User: A phenylalanine on one of the target's helices lies at the heart of this site, amid a stretch rich in serines. The target is an NADH:ubiquinone oxidoreductase-like 20kDa subunit domain-containing protein from Bacteria candidate phyla.

Target sequence: MLYDKVNLRYIIFGSGCCIDTFFSLDSEYYRSEKIILERTESYEEADIIILYGCFSQSSFQFIEDEIFKKSKKKIYVGNFTFLDESMKDEIVKNVDRLILGCPVDCKSLIEFLEGEFYDRE

Starting minibinder: PSLKEALQEIREKVEETKEELSPETRKRVEELIEAIAEAETPEEKREKLYQIIGVISRELAENDNISFENFQRYIFLMYKIYKEIEKMQ

Co-folded model of the target and the binder:
Amino acid sequence: MLYDKVNLRYIIFGSGCCIDTFFSLDSEYYRSEKIILERTESYEEADIIILYGCFSQSSFQFIEDEIFKKSKKKIYVGNFTFLDESMKDEIVKNVDRLILGCPVDCKSLIEFLEGEFYDRE
Amino acid sequence: PSLKEALQEIREKVEETKEELSPETRKRVEELIEAIAEAETPEEKREKLYQIIGVISRELAENDNISFENFQRYIFLMYKIYKEIEKMQ
Repeated sequence: MLYDKVNLRYIIFGSGCCIDTFFSLDSEYYRSEKIILERTESYEEADIIILYGCFSQSSFQFIEDEIFKKSKKKIYVGNFTFLDESMKDEIVKNVDRLILGCPVDCKSLIEFLEGEFYDRE
Repeated sequence: PSLKEALQEIREKVEETKEELSPETRKRVEELIEAIAEAETPEEKREKLYQIIGVISRELAENDNISFENFQRYIFLMYKIYKEIEKMQ
């Protein structure tokens, strides 16, 4: 494991300012010695589900009905001030990690993923 | 992967989802696409492309009528636009 990178597929649900920061997550600039990130459009194929920023009501209903029930690693990224209280409550109950901030540092996200998927015993 | 193809995909999706989108967002996205065709410099094109991403992202955050399928498709289309912006830098 120490000499082989871990391949991880990720998907992003959400919207808001700075979402373009996450569109660069698979770029060479964020290349890791420990993990390889590949974007997918299929939440069923993803290893990591990133919930970013804000959601429409219909999209959040889907997240509650389908995404929160998945055992996959779920991470909320962004600033809670854009969410109503019921969405905040459901996110806190159902995600594995909150990375709060504006702007969000993709390097910090990469480091978290390295700890969760590569650096584990 | 060309900018023209990505913009055409956005134009088509906006028309397909016109009943879900606010009229203001539809109009602004169409205006921005036309402005990109008329832009004289890569910097001007890049600025307008970022504005498309911003307009769509705000619509996705504020509009409760957008279905999950269309929400996801717009996120992917914004990603494609962003990758074209990267090529201009």

How are the mutants compared?

Reply: Each is made from the current lead and compared with it. The structures, and every verdict on whether binding rises, falls or holds, are computed rather than measured.

User: Binder I53, in helix 3, only grazes target I19. What does I53A do?

Reply: It comes out behind in the prediction, with no reliable pose. So faint a contact hardly explains that, though isoleucine may support the binder's own fold.

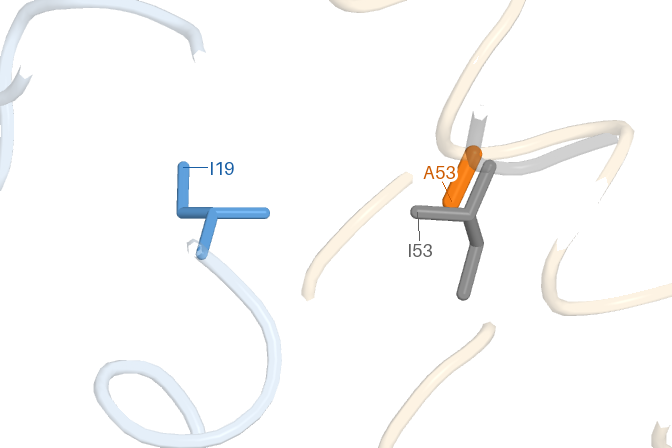
I53A near target I19, with the old side chain gray, the new one orange and target residues blue. Dashes in these pictures mark polar contacts in a single prediction; the text follows the consensus of the predictions, so the two can differ.

User: Binder loop residue D64 rests on target Q57 and hydrogen-bonds to its backbone. What about D64E?

Reply: It is computed to be strongly favorable and becomes the current lead. E64 keeps those contacts, packs on target S56 and hydrogen-bonds to S58, while binder N63 gains a backbone bond to S56. The extra methylene probably improves its reach.

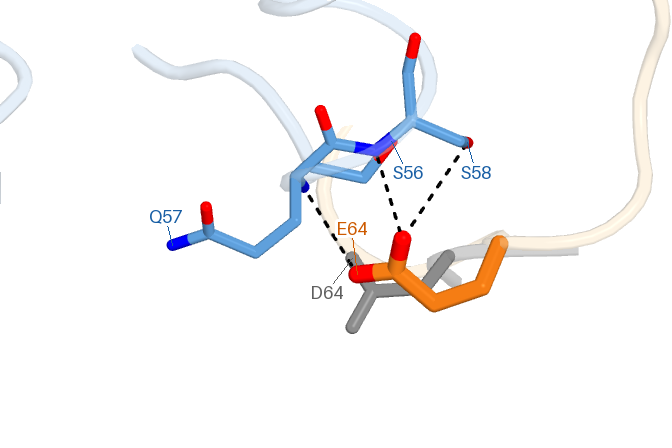
D64E with target S56, Q57 and S58.

User: In helix 4, binder F76 lies against target E41. How does F76N fare?

Reply: It is predicted to be tolerated, with no clear gain, so F76 stays. N76 still touches E41 and hydrogen-bonds to target R39, but binder R73 loses a salt bridge to E41. The gain and loss may cancel.

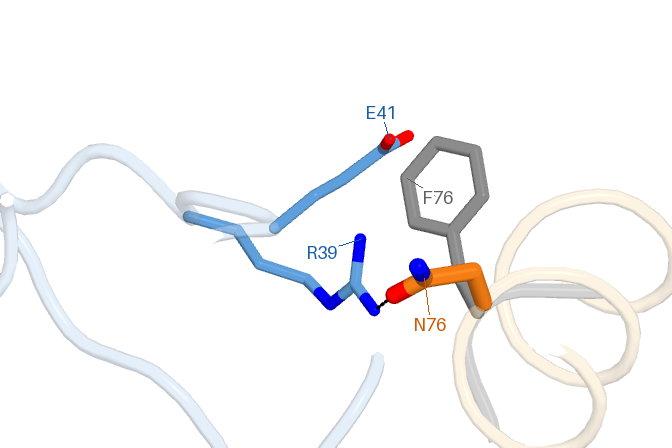
F76N with target R39 and E41.

User: Binder F71, also in helix 4, covers target F13, G14, F55 and S59. And F71V?

Reply: This mutant is a far poorer predicted binder and has no trustworthy pose. Valine is probably too short to span the surface under the ring.

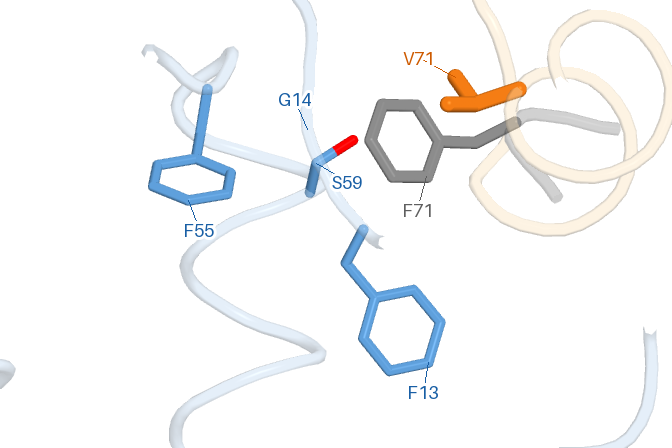
F71V with target F13, G14, F55 and S59.

User: Binder E64 engages target S56, Q57 and S58. What happens with E64R?

Reply: It comes out far ahead in the prediction and is the new current lead. R64 forms a backbone-to-backbone hydrogen bond with Q57 and a salt bridge with target D84. Nearby contacts rearrange: binder S57 and L60 engage target S15, and the backbone bond to S56 passes from binder N63 to I66. A long, positive side chain apparently exploits an acid that the earlier residues could not.

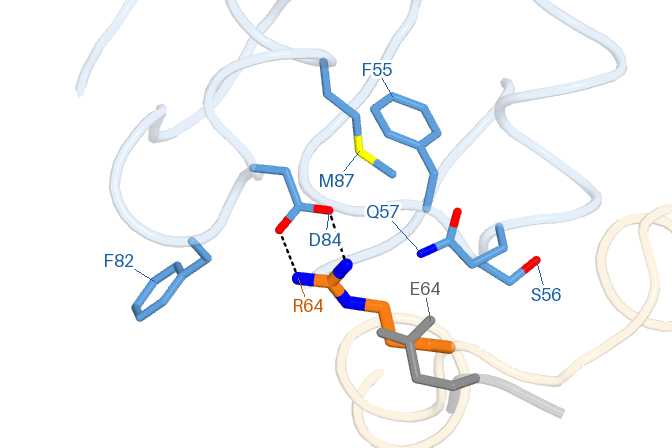
E64R, with the old binder laid onto the new pose, near target S56, Q57 and D84.

User: Binder I66, in the same loop, bonds to target S56 through its backbone. What does I66Q give?

Reply: A mutant that is much inferior by the score and lacks a credible pose. Glutamine could make the same backbone bond, so perhaps the hydrophobic isoleucine holds the loop in shape.

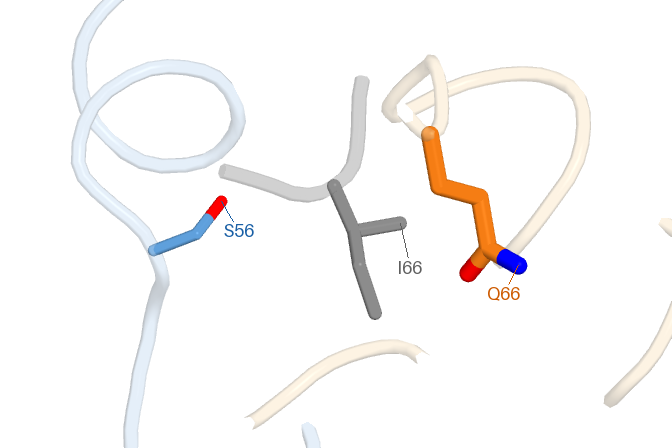
I66Q with target S56.

User: Binder Y79, in helix 4, packs against target F23 and R39 and hydrogen-bonds to D26. What about Y79Q?

Reply: It is predicted to be severely damaging, and no dependable pose emerges. Glutamine can hydrogen-bond, but it presumably cannot replace the ring's broad packing face.

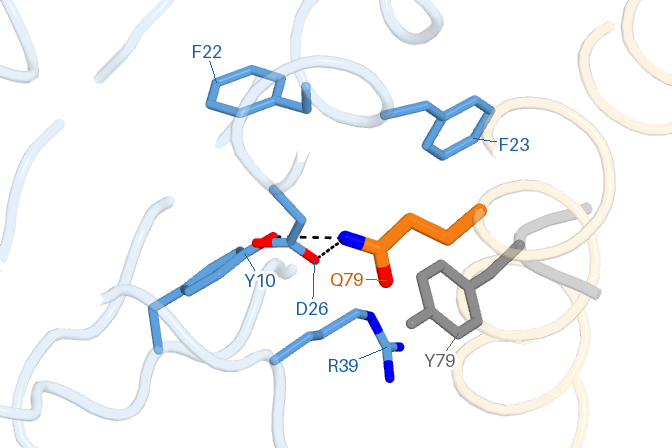
Y79Q with target F23, D26 and R39.

User: Binder F68, early in helix 4, sits against target F13, S59 and F62, with a backbone bond to S58. How does F68L compare?

Reply: It falls far behind in the prediction, its placement uncertain. Leucine is hydrophobic too, which suggests that the target's two phenylalanines favor a larger, flat partner.

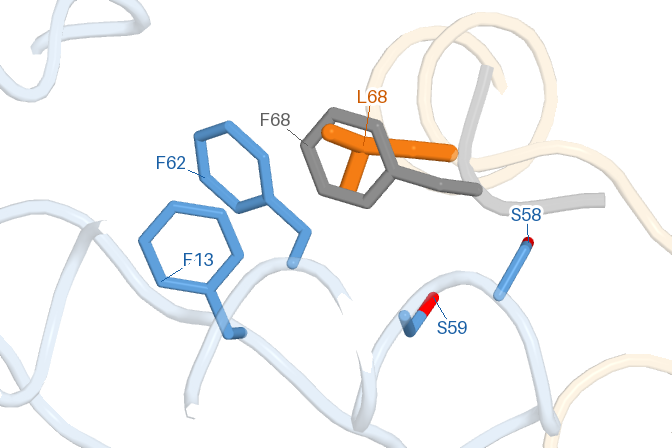
F68L with target F13, S58, S59 and F62.

User: In the current lead, binder F71 contacts target G14, S15, F55, S56 and S59. And F71Y?

Reply: It is computed to be highly unfavorable, without a convincing pose. The ring remains, so the likely trouble is a hydroxyl with no room or no suitable partner.

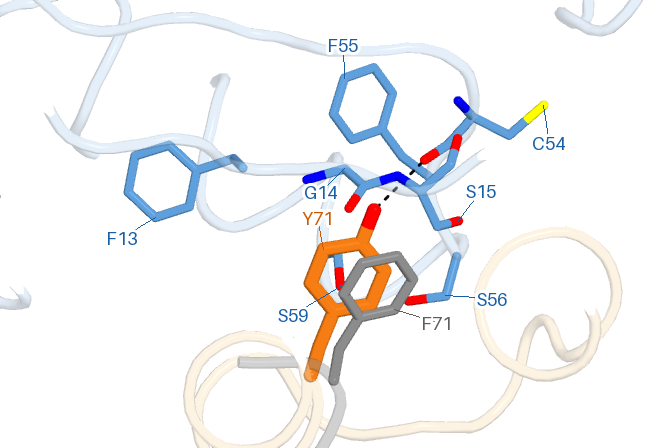
F71Y with target G14, S15, F55, S56 and S59.

User: What does Y79F do, given binder Y79's packing on target F23 and R39 and its bond to D26?

Reply: It is a poorer predicted binder. F79 packs against target I12, I19, F22, F23, D26 and R39, but cannot hydrogen-bond to D26, and binder S57 and L60 lose target S15. Together with the larger drop for glutamine, this suggests that both ring and hydroxyl contribute.

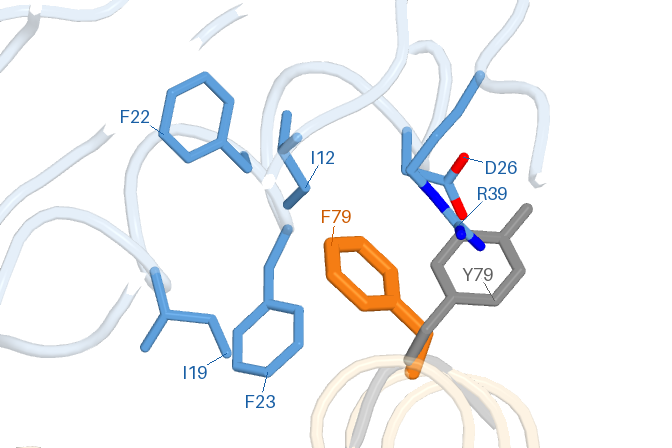
Y79F with target I12, I19, F22, F23, D26 and R39.

User: Binder loop residue N63 just brushes target S56. What comes of N63D?

Reply: It is far inferior by the score. D63 hydrogen-bonds to target S56 and S58, but the pose shifts, costing binder R64 its bond with target Q57, and binder S57 and L60 their contacts with S15. The new bonds seem not to repay that disruption.

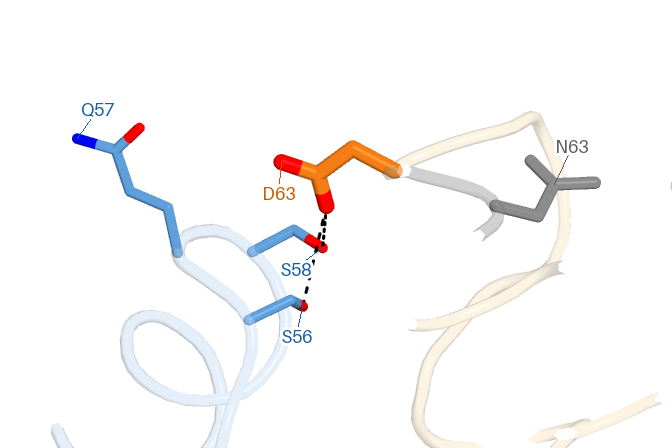
N63D, with the old binder laid onto the new pose, near target S56, Q57 and S58.

User: Binder M78, in helix 4, nestles against target I19 and F23. What about M78K?

Reply: The prediction puts it far behind and finds no firm pose. Lysine is similarly long and flexible, but probably brings a charge into a hydrophobic patch.

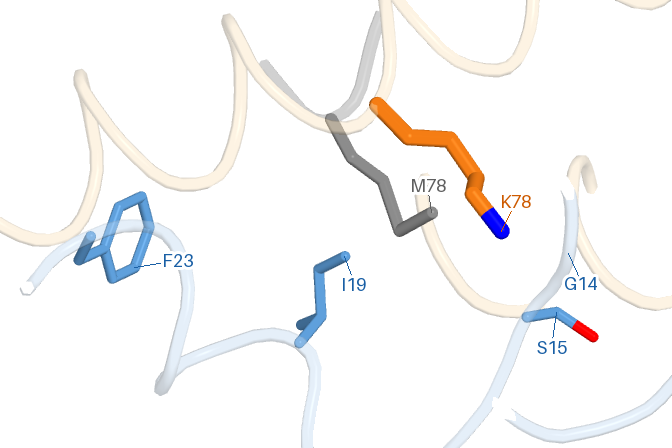
M78K with target G14, S15, I19 and F23.

User: Binder L60, in helix 3, leans on target S15. How does L60P fare?

Reply: It is predicted to be very damaging. P60 makes no consistent target contact, the binder moves, and binder R64 loses both target Q57 and D84. Proline lacks a backbone amide hydrogen and likely distorts the helix leading into the loop.

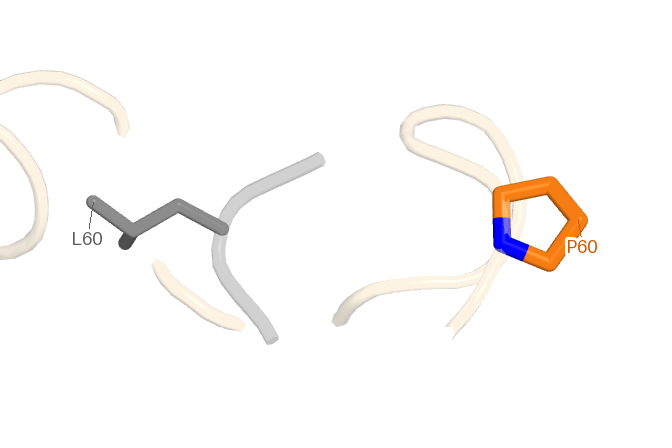
L60P, with the old binder laid onto the new pose and no target residue close enough to be drawn.

User: Binder E86, late in helix 4, sits near the like charge of target D26. What does E86S do?

Reply: It is computed to be strongly unfavorable, leaving the pose unresolved. The contacts do not explain this, since removing a repulsion ought to help. Serine may make the helix end less stable.

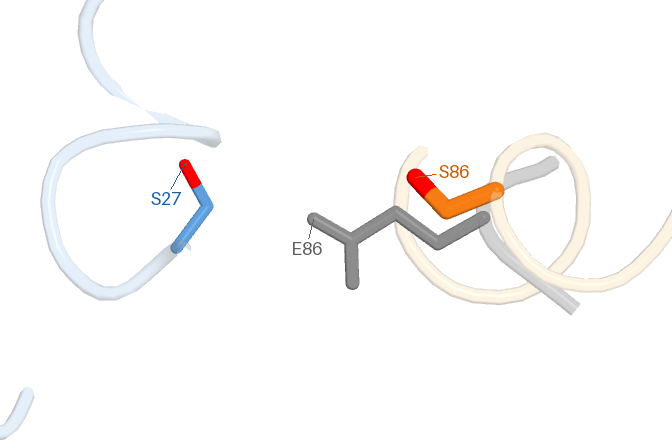
E86S with target S27.

User: Back at binder M78, against target I19 and F23, what about M78I?

Reply: It is a much poorer predicted binder. I78 retains F23 but misses I19; binder L60 also loses target S15, and binder Q72 its bond to the backbone of target I12. A shorter, branched side chain seems unable to match methionine's reach.

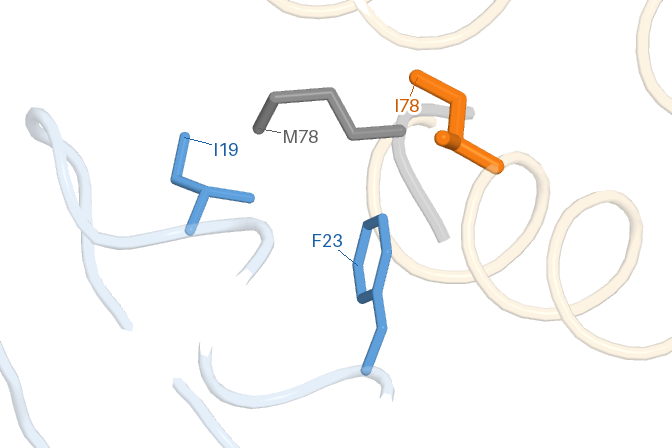
M78I with target I19 and F23.

User: And F71H, replacing the binder ring that rests on target G14, S15, F55, S56 and S59?

Reply: It comes out far behind in the prediction, with no reliable pose. Histidine is smaller and more polar. Taken with valine and tyrosine, it suggests a spot selective for a full-sized, nonpolar ring.

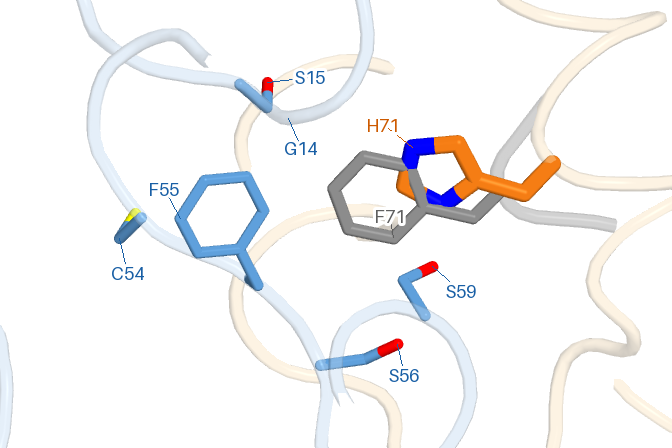
F71H with target G14, S15, F55, S56 and S59.

User: Binder F76 still lies against target E41. What does F76N do now that the current lead carries R64?

Reply: Here it is predicted to be advantageous, and the mutant becomes the current lead. N76 packs on E41 and hydrogen-bonds to both it and target R39. An amide can donate to the acid and accept from the arginine, which likely suits this charged pair. The earlier attempt lacked the E41 bond and cost a salt bridge, so the benefit appears to depend on the background.

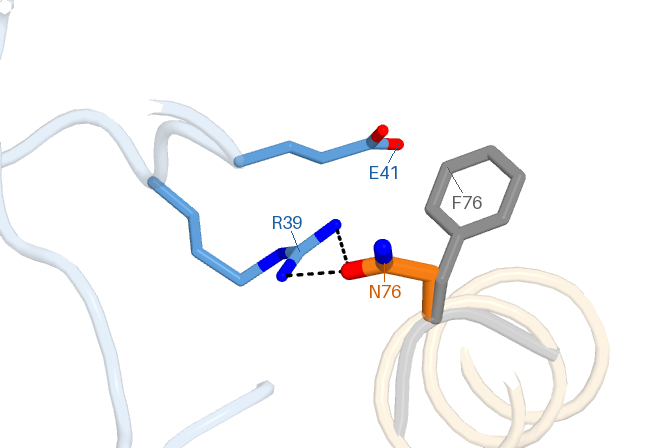
F76N with target R39 and E41.

User: Binder N76 now links target R39 and E41. What happens with N76R?

Reply: It is inferior by the score. R76 packs on E41 and forms a salt bridge with it, but gives up the bond to R39. Its positive charge may also sit uneasily beside that target arginine.

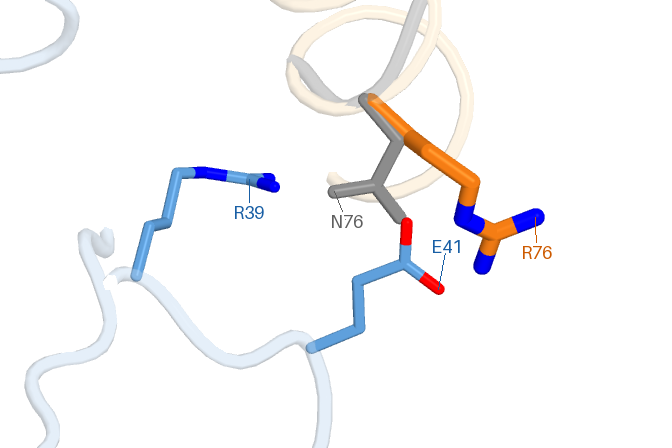
N76R with target R39 and E41.

User: What about M78W, at the binder methionine touching target I19 and F23?

Reply: It is predicted to be severely damaging, and no credible pose is found. Tryptophan is probably too bulky and rigid for the space that methionine fills.

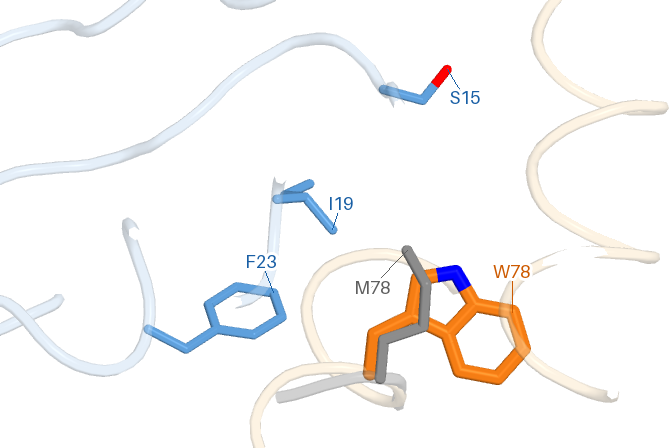
M78W with target S15, I19 and F23.

User: Which design is best overall?

Reply: The one carrying D64R, reached by way of D64E, and F76N. It is a far better predicted binder than the start, and its interface is modelled with confidence.

Final sequence: PSLKEALQEIREKVEETKEELSPETRKRVEELIEAIAEAETPEEKREKLYQIIGVISRELAENRNISFENFQRYINLMYKIYKEIEKMQ

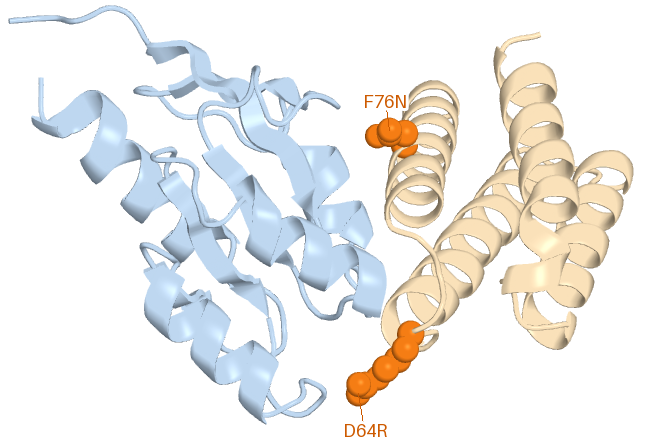
The whole final complex, with the target pale blue, the binder pale orange and side chains that differ from the start as orange spheres.

User: What does this target want from a binder?

Reply: The predictions favor a closely fitted helix 4. Binder position 68 needs phenylalanine against target F13 and F62, and position 71 another over target G14, S15 and F55. Around target F23, they favor a flexible methionine at binder 78 and a tyrosine at 79 that also bonds to target D26. Binder Y82 and K83 extend that face, though neither is varied here.

At the polar edges, they favor arginine at binder 64, reaching target D84, and, alongside that mutation, asparagine at 76, bridging target R39 and E41. Binder I53, N63, I66 and E86 are best kept despite their sparse contacts. The predictions argue against proline at binder 60, smaller or more polar replacements for the phenylalanines at 68 and 71, charge, branching or bulk at 78, and new polar contacts that come at the expense of existing ones.